Client: How does a small helical protein grip a surface that mixes exposed aromatic rings with charged and polar groups? The target is a colicin D immunity protein domain-containing protein, possibly just one domain of it, and the binder has 93 residues.

Target sequence: MNKRIKLERYILKEYQAKDSQTFLYQLNYEFYFDKEKFSILLNNCNSLAKEYHEFGKSDNYDEVVKSLLAIFEHTLYLFFVHFVENDMFTISNYGKDLTATDVSDYYLQIRDITEKIIL

Starting binder: ARERLVEQLERYAELLSGDEPLTEKQMGRLYAIARGALELLDEADEEGEGDDSEPWRRLRRAAREVLATPPDPEDAPEPRRRLAEAARGFLAQ

Folding the sequences together gives this model.
């Protein structure tokens, strides 16, 4: 299986948020931000962006990029609602191993990847 | 905690009461409401605001049911409906 197809399938699986071992599932339904899983997601997105810049768009490009941007938007949305006073959604590990600096740094990485992934 | 729980249930009543399929974001909100309700009910008990009346027991039971149900928009209407009914009963007292 070539690297680009494998990365594309990974993004689509994360977007579906049906598998309890995926990042977005755990954040959205278990209220936990898994930093290792998110770091892997960001690294894979960077790798996918490099693949697209080197080899051009795949047949799945539109669907995959739309899904990737939806994952990022959903993650940023949950960061936002976590900080809304009296909202019922809270990220359980914020203030423990997930810091305010981490959240700020993740936003910058999301922005950078978004710029790279859009051809 | 009791006043905050009332405020939150009123805030999300529209999400709870519909019968259209929920988006992934709205499904996450449903689960957050269920978890948050249980936490506020526990907090109310710790603060001496707790009540063993039927509306409190039903709300706790319904919230637990939502969290125990795998998140599937096609299979979630009954737990969502029961939580909505429990929330309305809680707010009506």
């Amino acid at each position: 299986m070539n690297k680009r197809i494998k990365l594309e399938r990974y993004i689509l699986k994360e977007y579906q948020a049906k598998d309890s071992q995926t990042f977005l599932y755990q954040l959205n339904y278990e209220f936990y931000f898994d930093k290792e899983k998110f770091s892997i997601l960001l690294n894979n997105c960077n790798s996918l962006a490099k693949e697209y810049h080197e080899f051009g768009k795949s047949d799945n490009y539109d669907e995959v990029v739309k899904s990737l941007l939806a994952i990022f938007e959903h993650t940023l949305y949950l960061f936002f609602v976590h900080f809304v006073e009296n909202d019922m959604f809270t990220i359980s590990n914020y203030g423990k191993d997930l810091t305010a600096t981490d959240v700020s740094d993740y936003y910058l990485q999301i922005r950078d990847i978004t710029e790279k992934i859009i051809l | 905690a009791r006043e905050r729980l009332v405020e939150q249930l009123e805030r999300y009543a529209e999400l709870l009461s519909g019968d259209e399929p929920l988006t992934e974001k709205q499904m996450g909100r449903l689960y957050a409401i269920a978890r948050g309700a249980l936490e506020l009910l526990d907090e109310a008990d710790e603060e001496g605001e707790g009540d063993d009346s039927e509306p409190w027991r039903r709300l706790r039971r319904a919230a637990r049911e939502v969290l125990a149900t795998p998140p599937d928009p096609e299979d979630a209407p009954e737990p969502r409906r029961r939580l909505a009914e429990a929330a309305r009963g809680f707010l009506a007292q």

Consultant: It has to cover nonpolar surface while giving partners to the polar groups it takes out of water. All structures and binding changes here are computed predictions, not experimental observations. The binder starts out leaning mainly on helix 2, which meets the target's helices and its loop around D87 to T90.

Client: What happens with A32E and R35Y?

Consultant: In helix 2, binder A32 rests against target F89, while binder R35 lies on target F31 and hydrogen-bonds to T90, including its backbone. The variant is predicted to bind far worse, with no reliable docking arrangement. A charge beside a nonpolar ring and lost hydrogen bonds could both contribute.

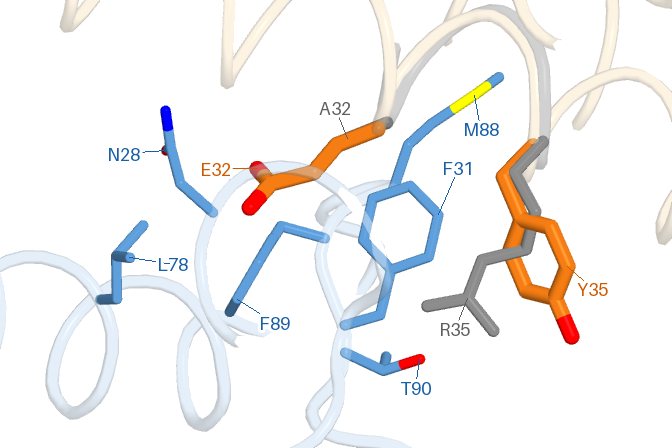
A32E and R35Y are overlaid on the earlier pose near target F31, F89 and T90, with old side chains gray, new ones orange and target residues blue. Dashes in these pictures mark polar contacts in a single prediction; only those that persist from model to model count as bonds in the text.

Client: And K25E with G28Y?

Consultant: Both sit in helix 2. Binder K25 forms a salt bridge with target E73 and touches H74 and Y77; binder G28 grazes target N28 and Y29. Predicted binding is reduced. The tyrosine reaches target N28 and H74, but the glutamate finds no steady partner, and two hydrogen bonds elsewhere disappear. Charge repulsion and crowding are plausible causes.

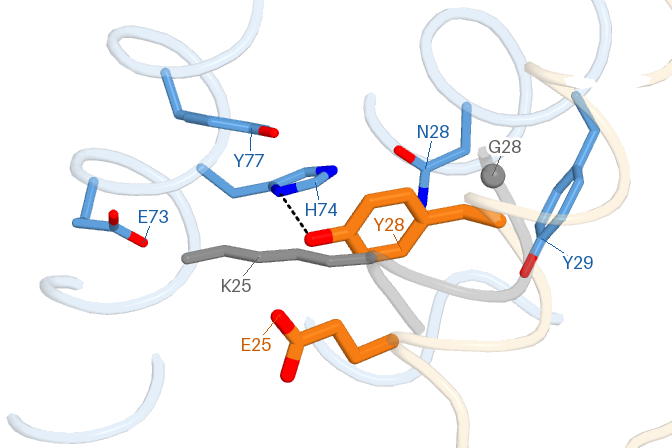
K25E and G28Y appear beside target N28, E73, H74 and Y77.

Client: What about R11H and G28N?

Consultant: Binder R11, in helix 1, skims the target loop from V84 to D87, and G28 lies close to target N28. The pair is predicted to diminish binding greatly. No dependable pose emerges, and such light original contacts don't explain why.

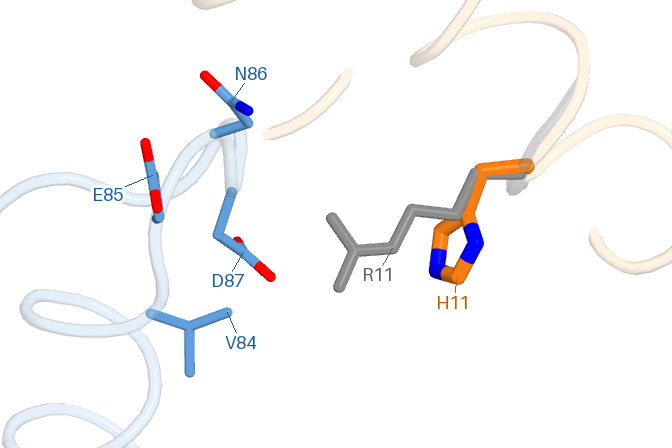
R11H is superimposed on the earlier pose beside target V84 through D87.

Client: How do K25S and G28F fare?

Consultant: These replace the lysine paired with target E73 and the glycine beside target N28. Predicted binding is sharply reduced, and the binder's placement is uncertain. It may suffer from losing a salt bridge, adding bulk in a tight space, or both.

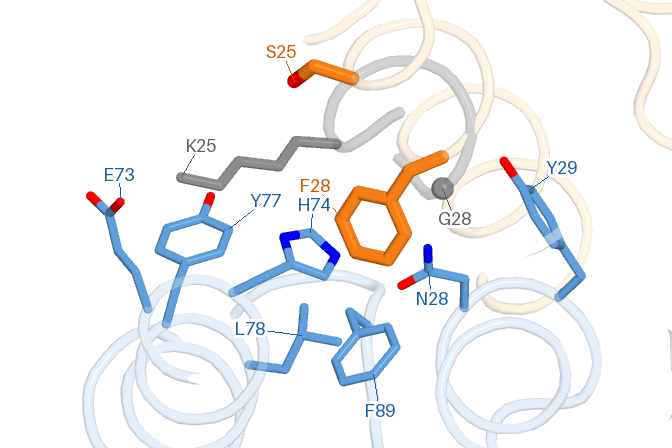
K25S and G28F are shown with target N28, E73, H74 and F89.

Client: What of R35Q, A37E and P73H?

Consultant: Binder R35 engages target F31 and T90. Binder A37 in helix 2 and P73 in a loop only brush target M88 and K18, respectively. The combination is computed to be very unfavorable, without a convincing pose. Glutamine may be too short to replace arginine, though its effect isn't isolated.

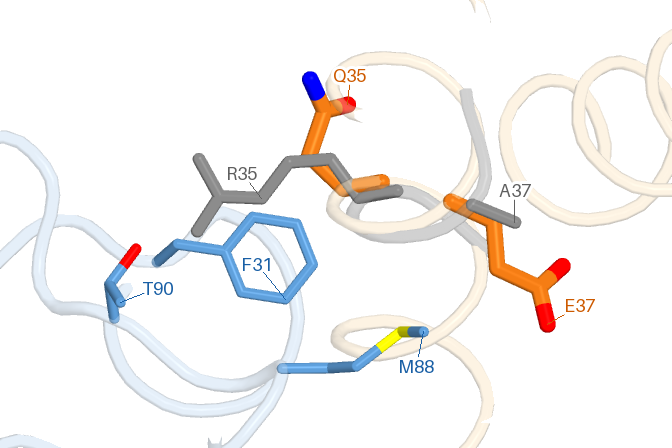
R35Q and A37E are laid onto the earlier pose near target F31, M88 and T90.

Client: And E24T, R35Y and P71T?

Consultant: Binder E24, in helix 2, forms a salt bridge with target K18 and hydrogen bonds with N28 and Y29. Binder R35 meets target F31 and T90, and the binder's loop residue P71 sits against target Y25 and Y29. This variant is predicted to bind far worse. No clear pose remains, perhaps because three contact points change at once.

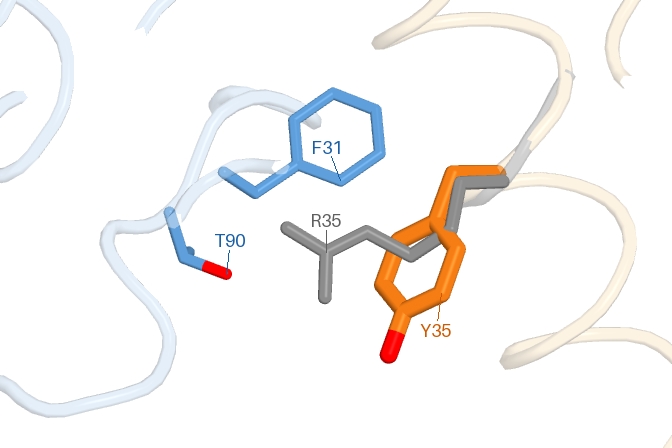
R35Y is placed on the earlier pose beside target F31 and T90.

Client: What do R29F, I33A and L40F do?

Consultant: Along helix 2, binder R29 pairs with target D87, binder I33 contacts target M88, and binder L40 just reaches that methionine. Predicted binding is greatly reduced, with no trustworthy pose. A weakened hold on the target loop is a reasonable guess. The starting design remains the incumbent.

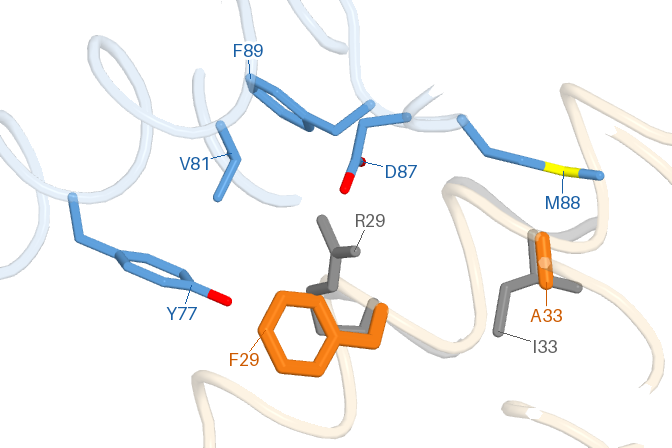
R29F and I33A are overlaid on the earlier pose near target Y77, D87 and M88.

Client: What about E24W alone?

Consultant: It removes the glutamate that links to target K18, N28 and Y29. The substitution is predicted to boost binding, making this variant the incumbent. Tryptophan nestles against target Y15, A17, L24 and H74 and hydrogen-bonds to the Y15 backbone. Its own backbone keeps the bond to target N28, although binder K25 loses contact with target Y77. The indole probably suits this patch by combining a broad nonpolar face with a hydrogen-bond donor.

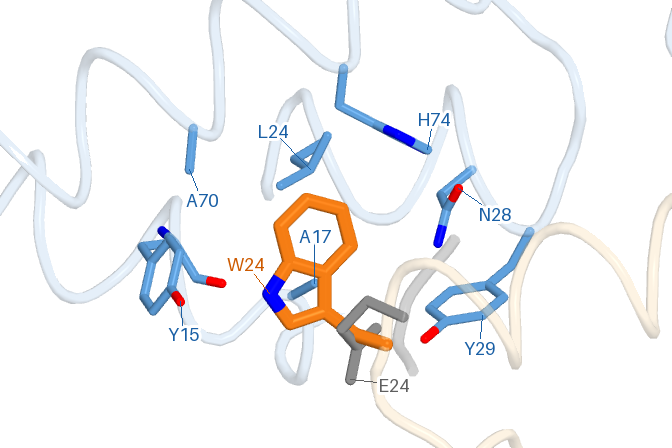
E24W is shown among target Y15, A17, L24, N28 and H74.

Client: And R4Q with Y31F?

Consultant: Binder R4, in helix 1, grazes target E85; binder Y31, in helix 2, lies against target Y29 and F31. Predicted binding is improved, and both substitutions carry forward. The glutamine touches and hydrogen-bonds to target N86, while the phenylalanine keeps both aromatic contacts. Binder R11 loses a salt bridge to target D87. The gain could come from the new hydrogen bond or from shedding a hydroxyl beside nonpolar rings.

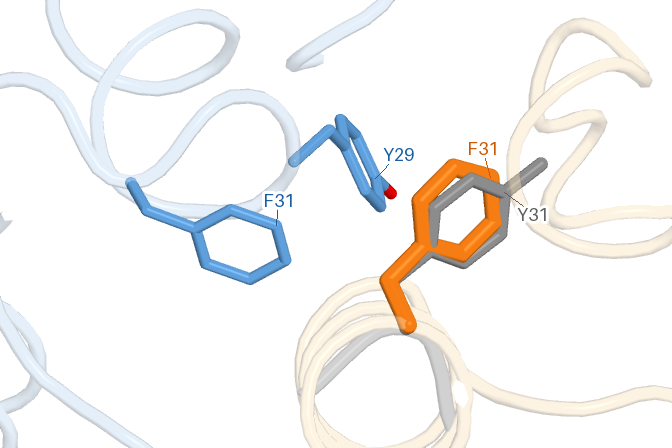
Y31F appears beside target Y29 and F31.

Client: How about Y12H, E39Q and A63S?

Consultant: Binder Y12, in helix 1, now only brushes target D87. Binder E39 in helix 2 and A63 in helix 3 have no lasting target contacts. The variant is predicted to bind better and becomes the incumbent. The histidine merely grazes target M88 and the other two remain unengaged, so the contacts don't explain the gain.

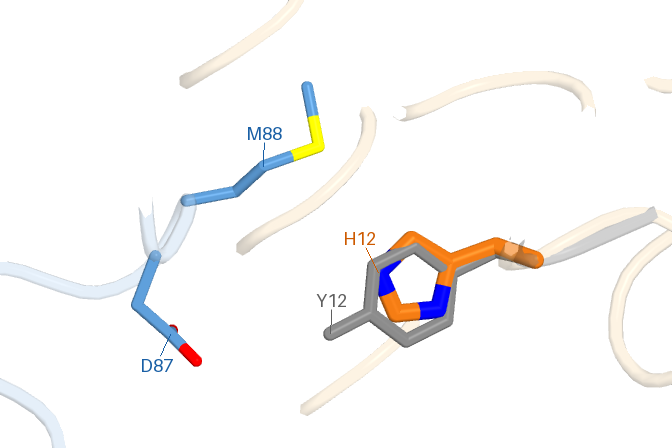
Y12H is shown near target D87 and M88.

Client: What follows from L40I, P71M and E74N?

Consultant: Binder L40 skims target M88. In the binder's loop, P71 rests on target Y25 and Y29, and E74 lightly meets target K18. The set is computed to be strongly unfavorable. Positions 40 and 71 keep their partners, but the asparagine has none. Packing also disappears between binder Q4 and target N86, and between binder L67, in helix 3, and target F31. Losing proline's rigidity might shift these contacts.

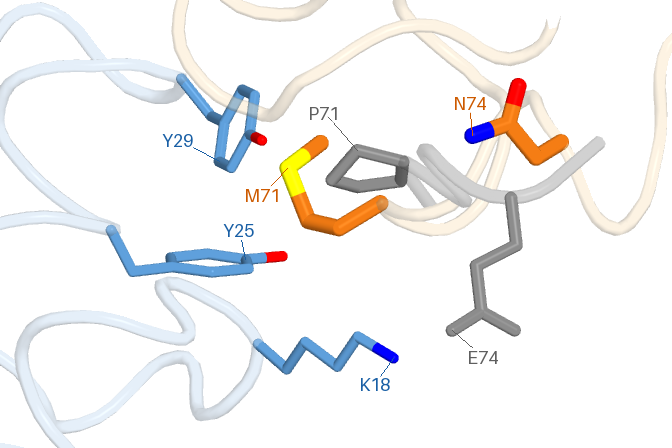
P71M and E74N appear with target K18, Y25 and Y29.

Client: And K25L with F31Q?

Consultant: Binder K25 engages target E73 and H74, while binder F31 meets target Y29 and F31. Predicted binding is greatly reduced, leaving no reliable pose. Giving up both a charge pair and aromatic packing is the likely cost.

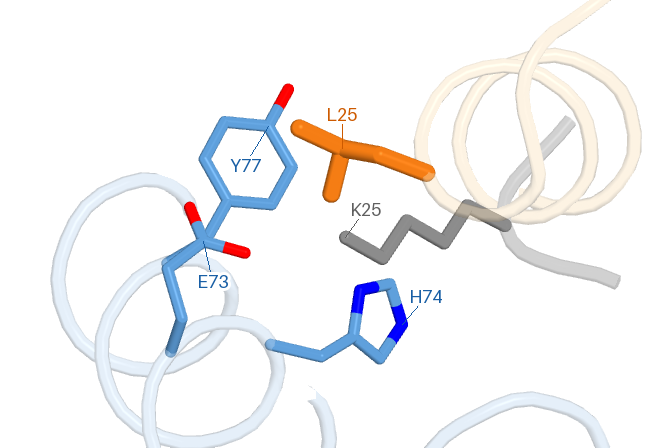
K25L is shown beside target E73, H74 and Y77.

Client: What about Q8D, R35Y and L40M?

Consultant: Binder Q8, in helix 1, hydrogen-bonds to the target's N86 backbone and touches M88. Binder R35 holds target F31 and T90, and L40 grazes target M88. This variant is predicted to bind far worse. All three new side chains find packing, but the hydrogen bonds from positions 8 and 35 vanish, and binder L67 leaves target F31. Packing apparently fails to replace those polar links.

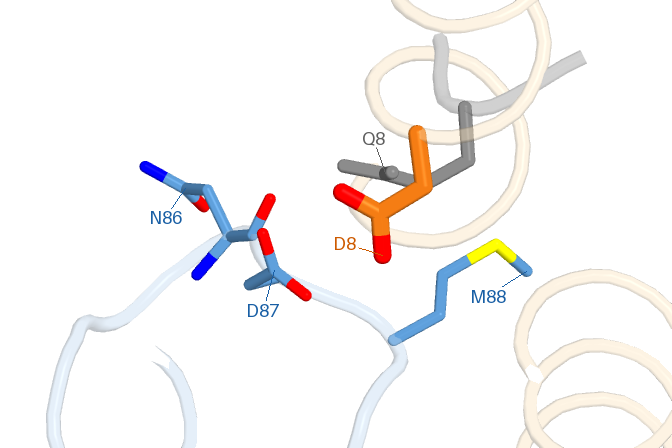
Q8D appears near target N86, D87 and M88.

Client: And Q8Y by itself?

Consultant: It replaces that same glutamine at target N86 and M88, and is predicted to diminish binding. Tyrosine keeps the methionine contact but loses the backbone bond. Binder R11 picks up target N86, yet binder Q4 lets go of it, and binder A32 leaves target F89. Glutamine's reach and amide donor seem to fit better.

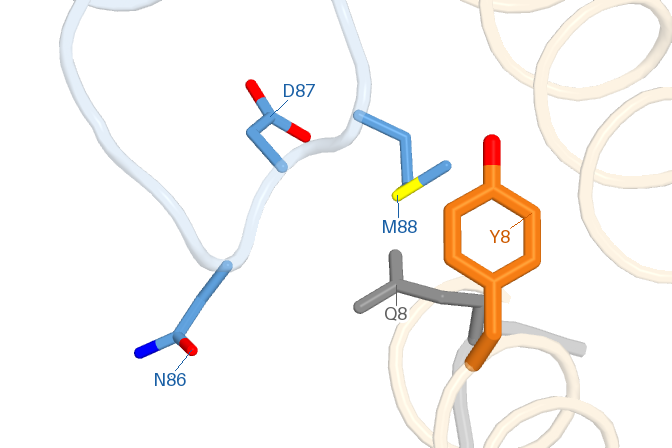
Q8Y is shown alongside target N86, D87 and M88.

Client: How do R29S, I33L and E74S fare?

Consultant: In the incumbent, binder R29 pairs with target D87 and hydrogen-bonds to Y77. Binder I33 touches target M88, and binder E74 brushes target K18. Predicted binding is reduced. None of the replacements holds a steady contact, suggesting that serine lacks the reach and charge for position 29, and that shape may matter at 33.

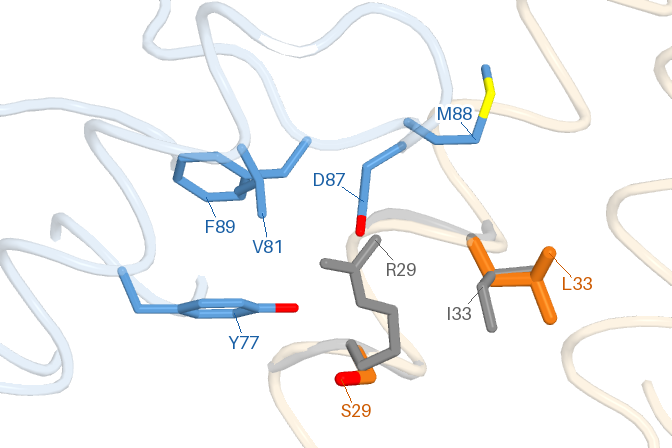
R29S and I33L appear with target Y77, D87 and M88.

Client: What does F31E do?

Consultant: The binder's ring lies against target Y29 and F31, and replacing it is computed to be unfavorable. Glutamate retains only target F31, which binder L67 no longer touches. A carboxylate is probably a poor match for this aromatic patch.

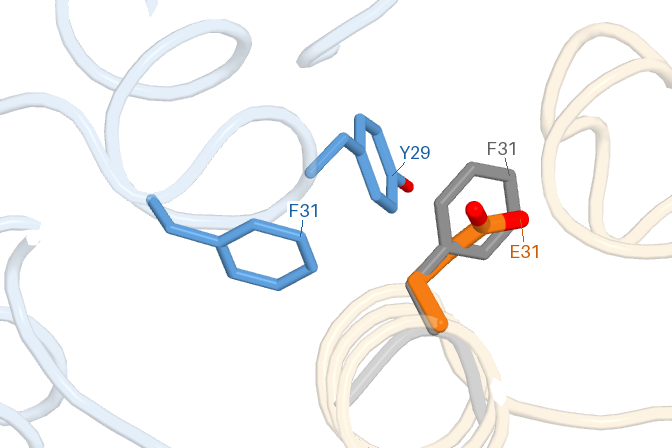
F31E is shown with target Y29 and F31.

Client: And H12L, W24M and R29L?

Consultant: Binder H12 grazes target M88, W24 covers the patch around target Y15, and R29 links to target Y77 and D87. The variant is predicted to bind much worse. Methionine keeps most of tryptophan's partners but loses target Y15, and neither leucine makes steady contact. The missing hydrogen bonds and salt bridge may share the blame.

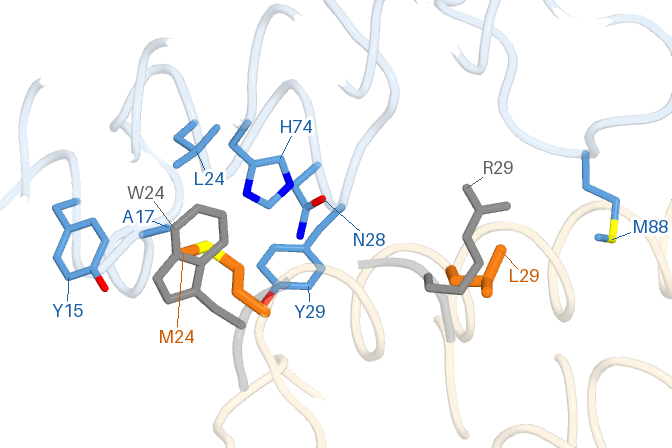
W24M and R29L appear among target Y15, A17, L24, H74 and M88.

Client: What of M27Q, F31M and A32V?

Consultant: In helix 2, binder M27 contacts target Y29, binder F31 spans target Y29 and F31, and binder A32 meets target F89. Predicted binding is reduced. Glutamine keeps its partner and valine adds target F31 and M88, but methionine misses target Y29, and binder Q4 and L67 lose contacts. The lost ring or valine's bulk may alter the fit.

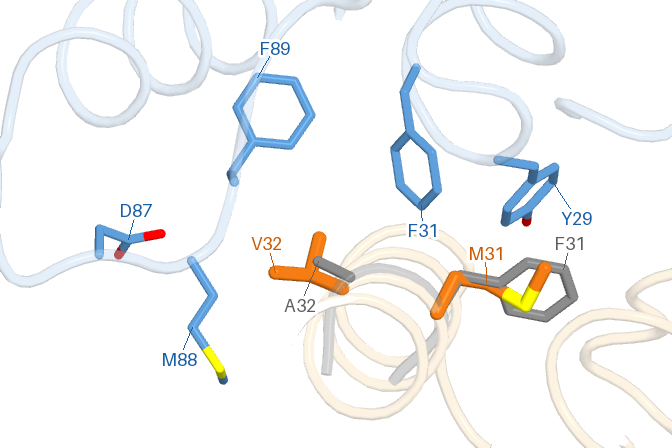
F31M and A32V are shown near target Y29, F31, M88 and F89.

Client: And G28H?

Consultant: The binder's glycine only skims target N28 and Y29. This substitution is predicted to diminish binding greatly. Histidine bonds to the target's N28 backbone and packs against N28, H74, L78 and F89, but binder W24 loses target A17 and its backbone bond to target N28. Extra bulk probably displaces its neighbors, consistent with the other variants that replace this glycine.

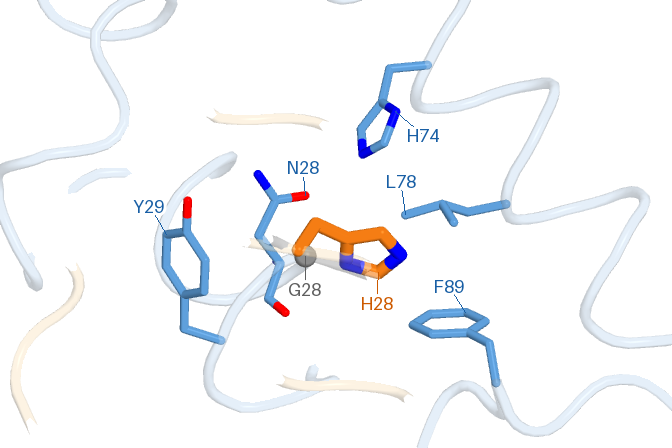
G28H appears among target N28, H74, L78 and F89.

Client: Which design is best overall?

Consultant: The incumbent carrying R4Q, Y12H, E24W, Y31F, E39Q and A63S is predicted to bind far better than the start, with a confidently modelled interface.

Its sequence: AREQLVEQLERHAELLSGDEPLTWKQMGRLFAIARGALQLLDEADEEGEGDDSEPWRRLRRASREVLATPPDPEDAPEPRRRLAEAARGFLAQ

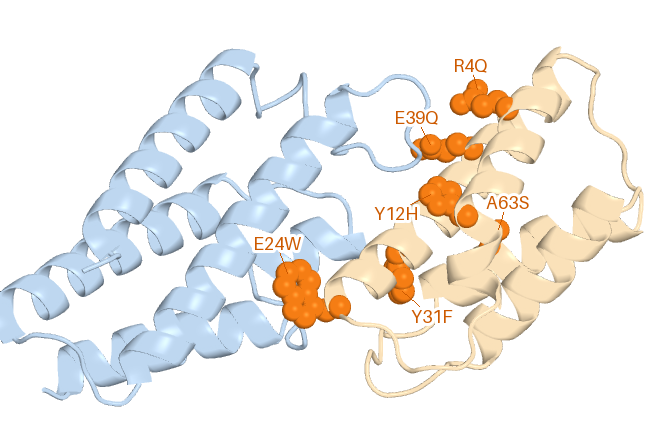
The whole final complex shows the target in pale blue and the binder in pale orange, with side chains that differ from the start as orange spheres.

Client: So what does this target want from a binder?

Consultant: The predictions favor two aromatic anchors on helix 2: tryptophan at 24 for the patch around target Y15, and phenylalanine at 31 for target Y29 and F31. Around them they favor long polar side chains, with binder K25 facing target E73, R29 facing target D87 and Y77, R35 reaching target T90, and Q4 and Q8 meeting target N86. Binder M27, A32, I33, L67 and P71 supply nonpolar packing, and position 28 is best left as glycine.

The evidence is clearest at binder positions 8, 24, 28 and 31, where substitutions occur alone; elsewhere it comes from combinations and modelled contacts. The predictions argue against bulk at 28, polar replacements for the ring at 31, and trading the polar links at 8, 25, 29 and 35 for packing alone.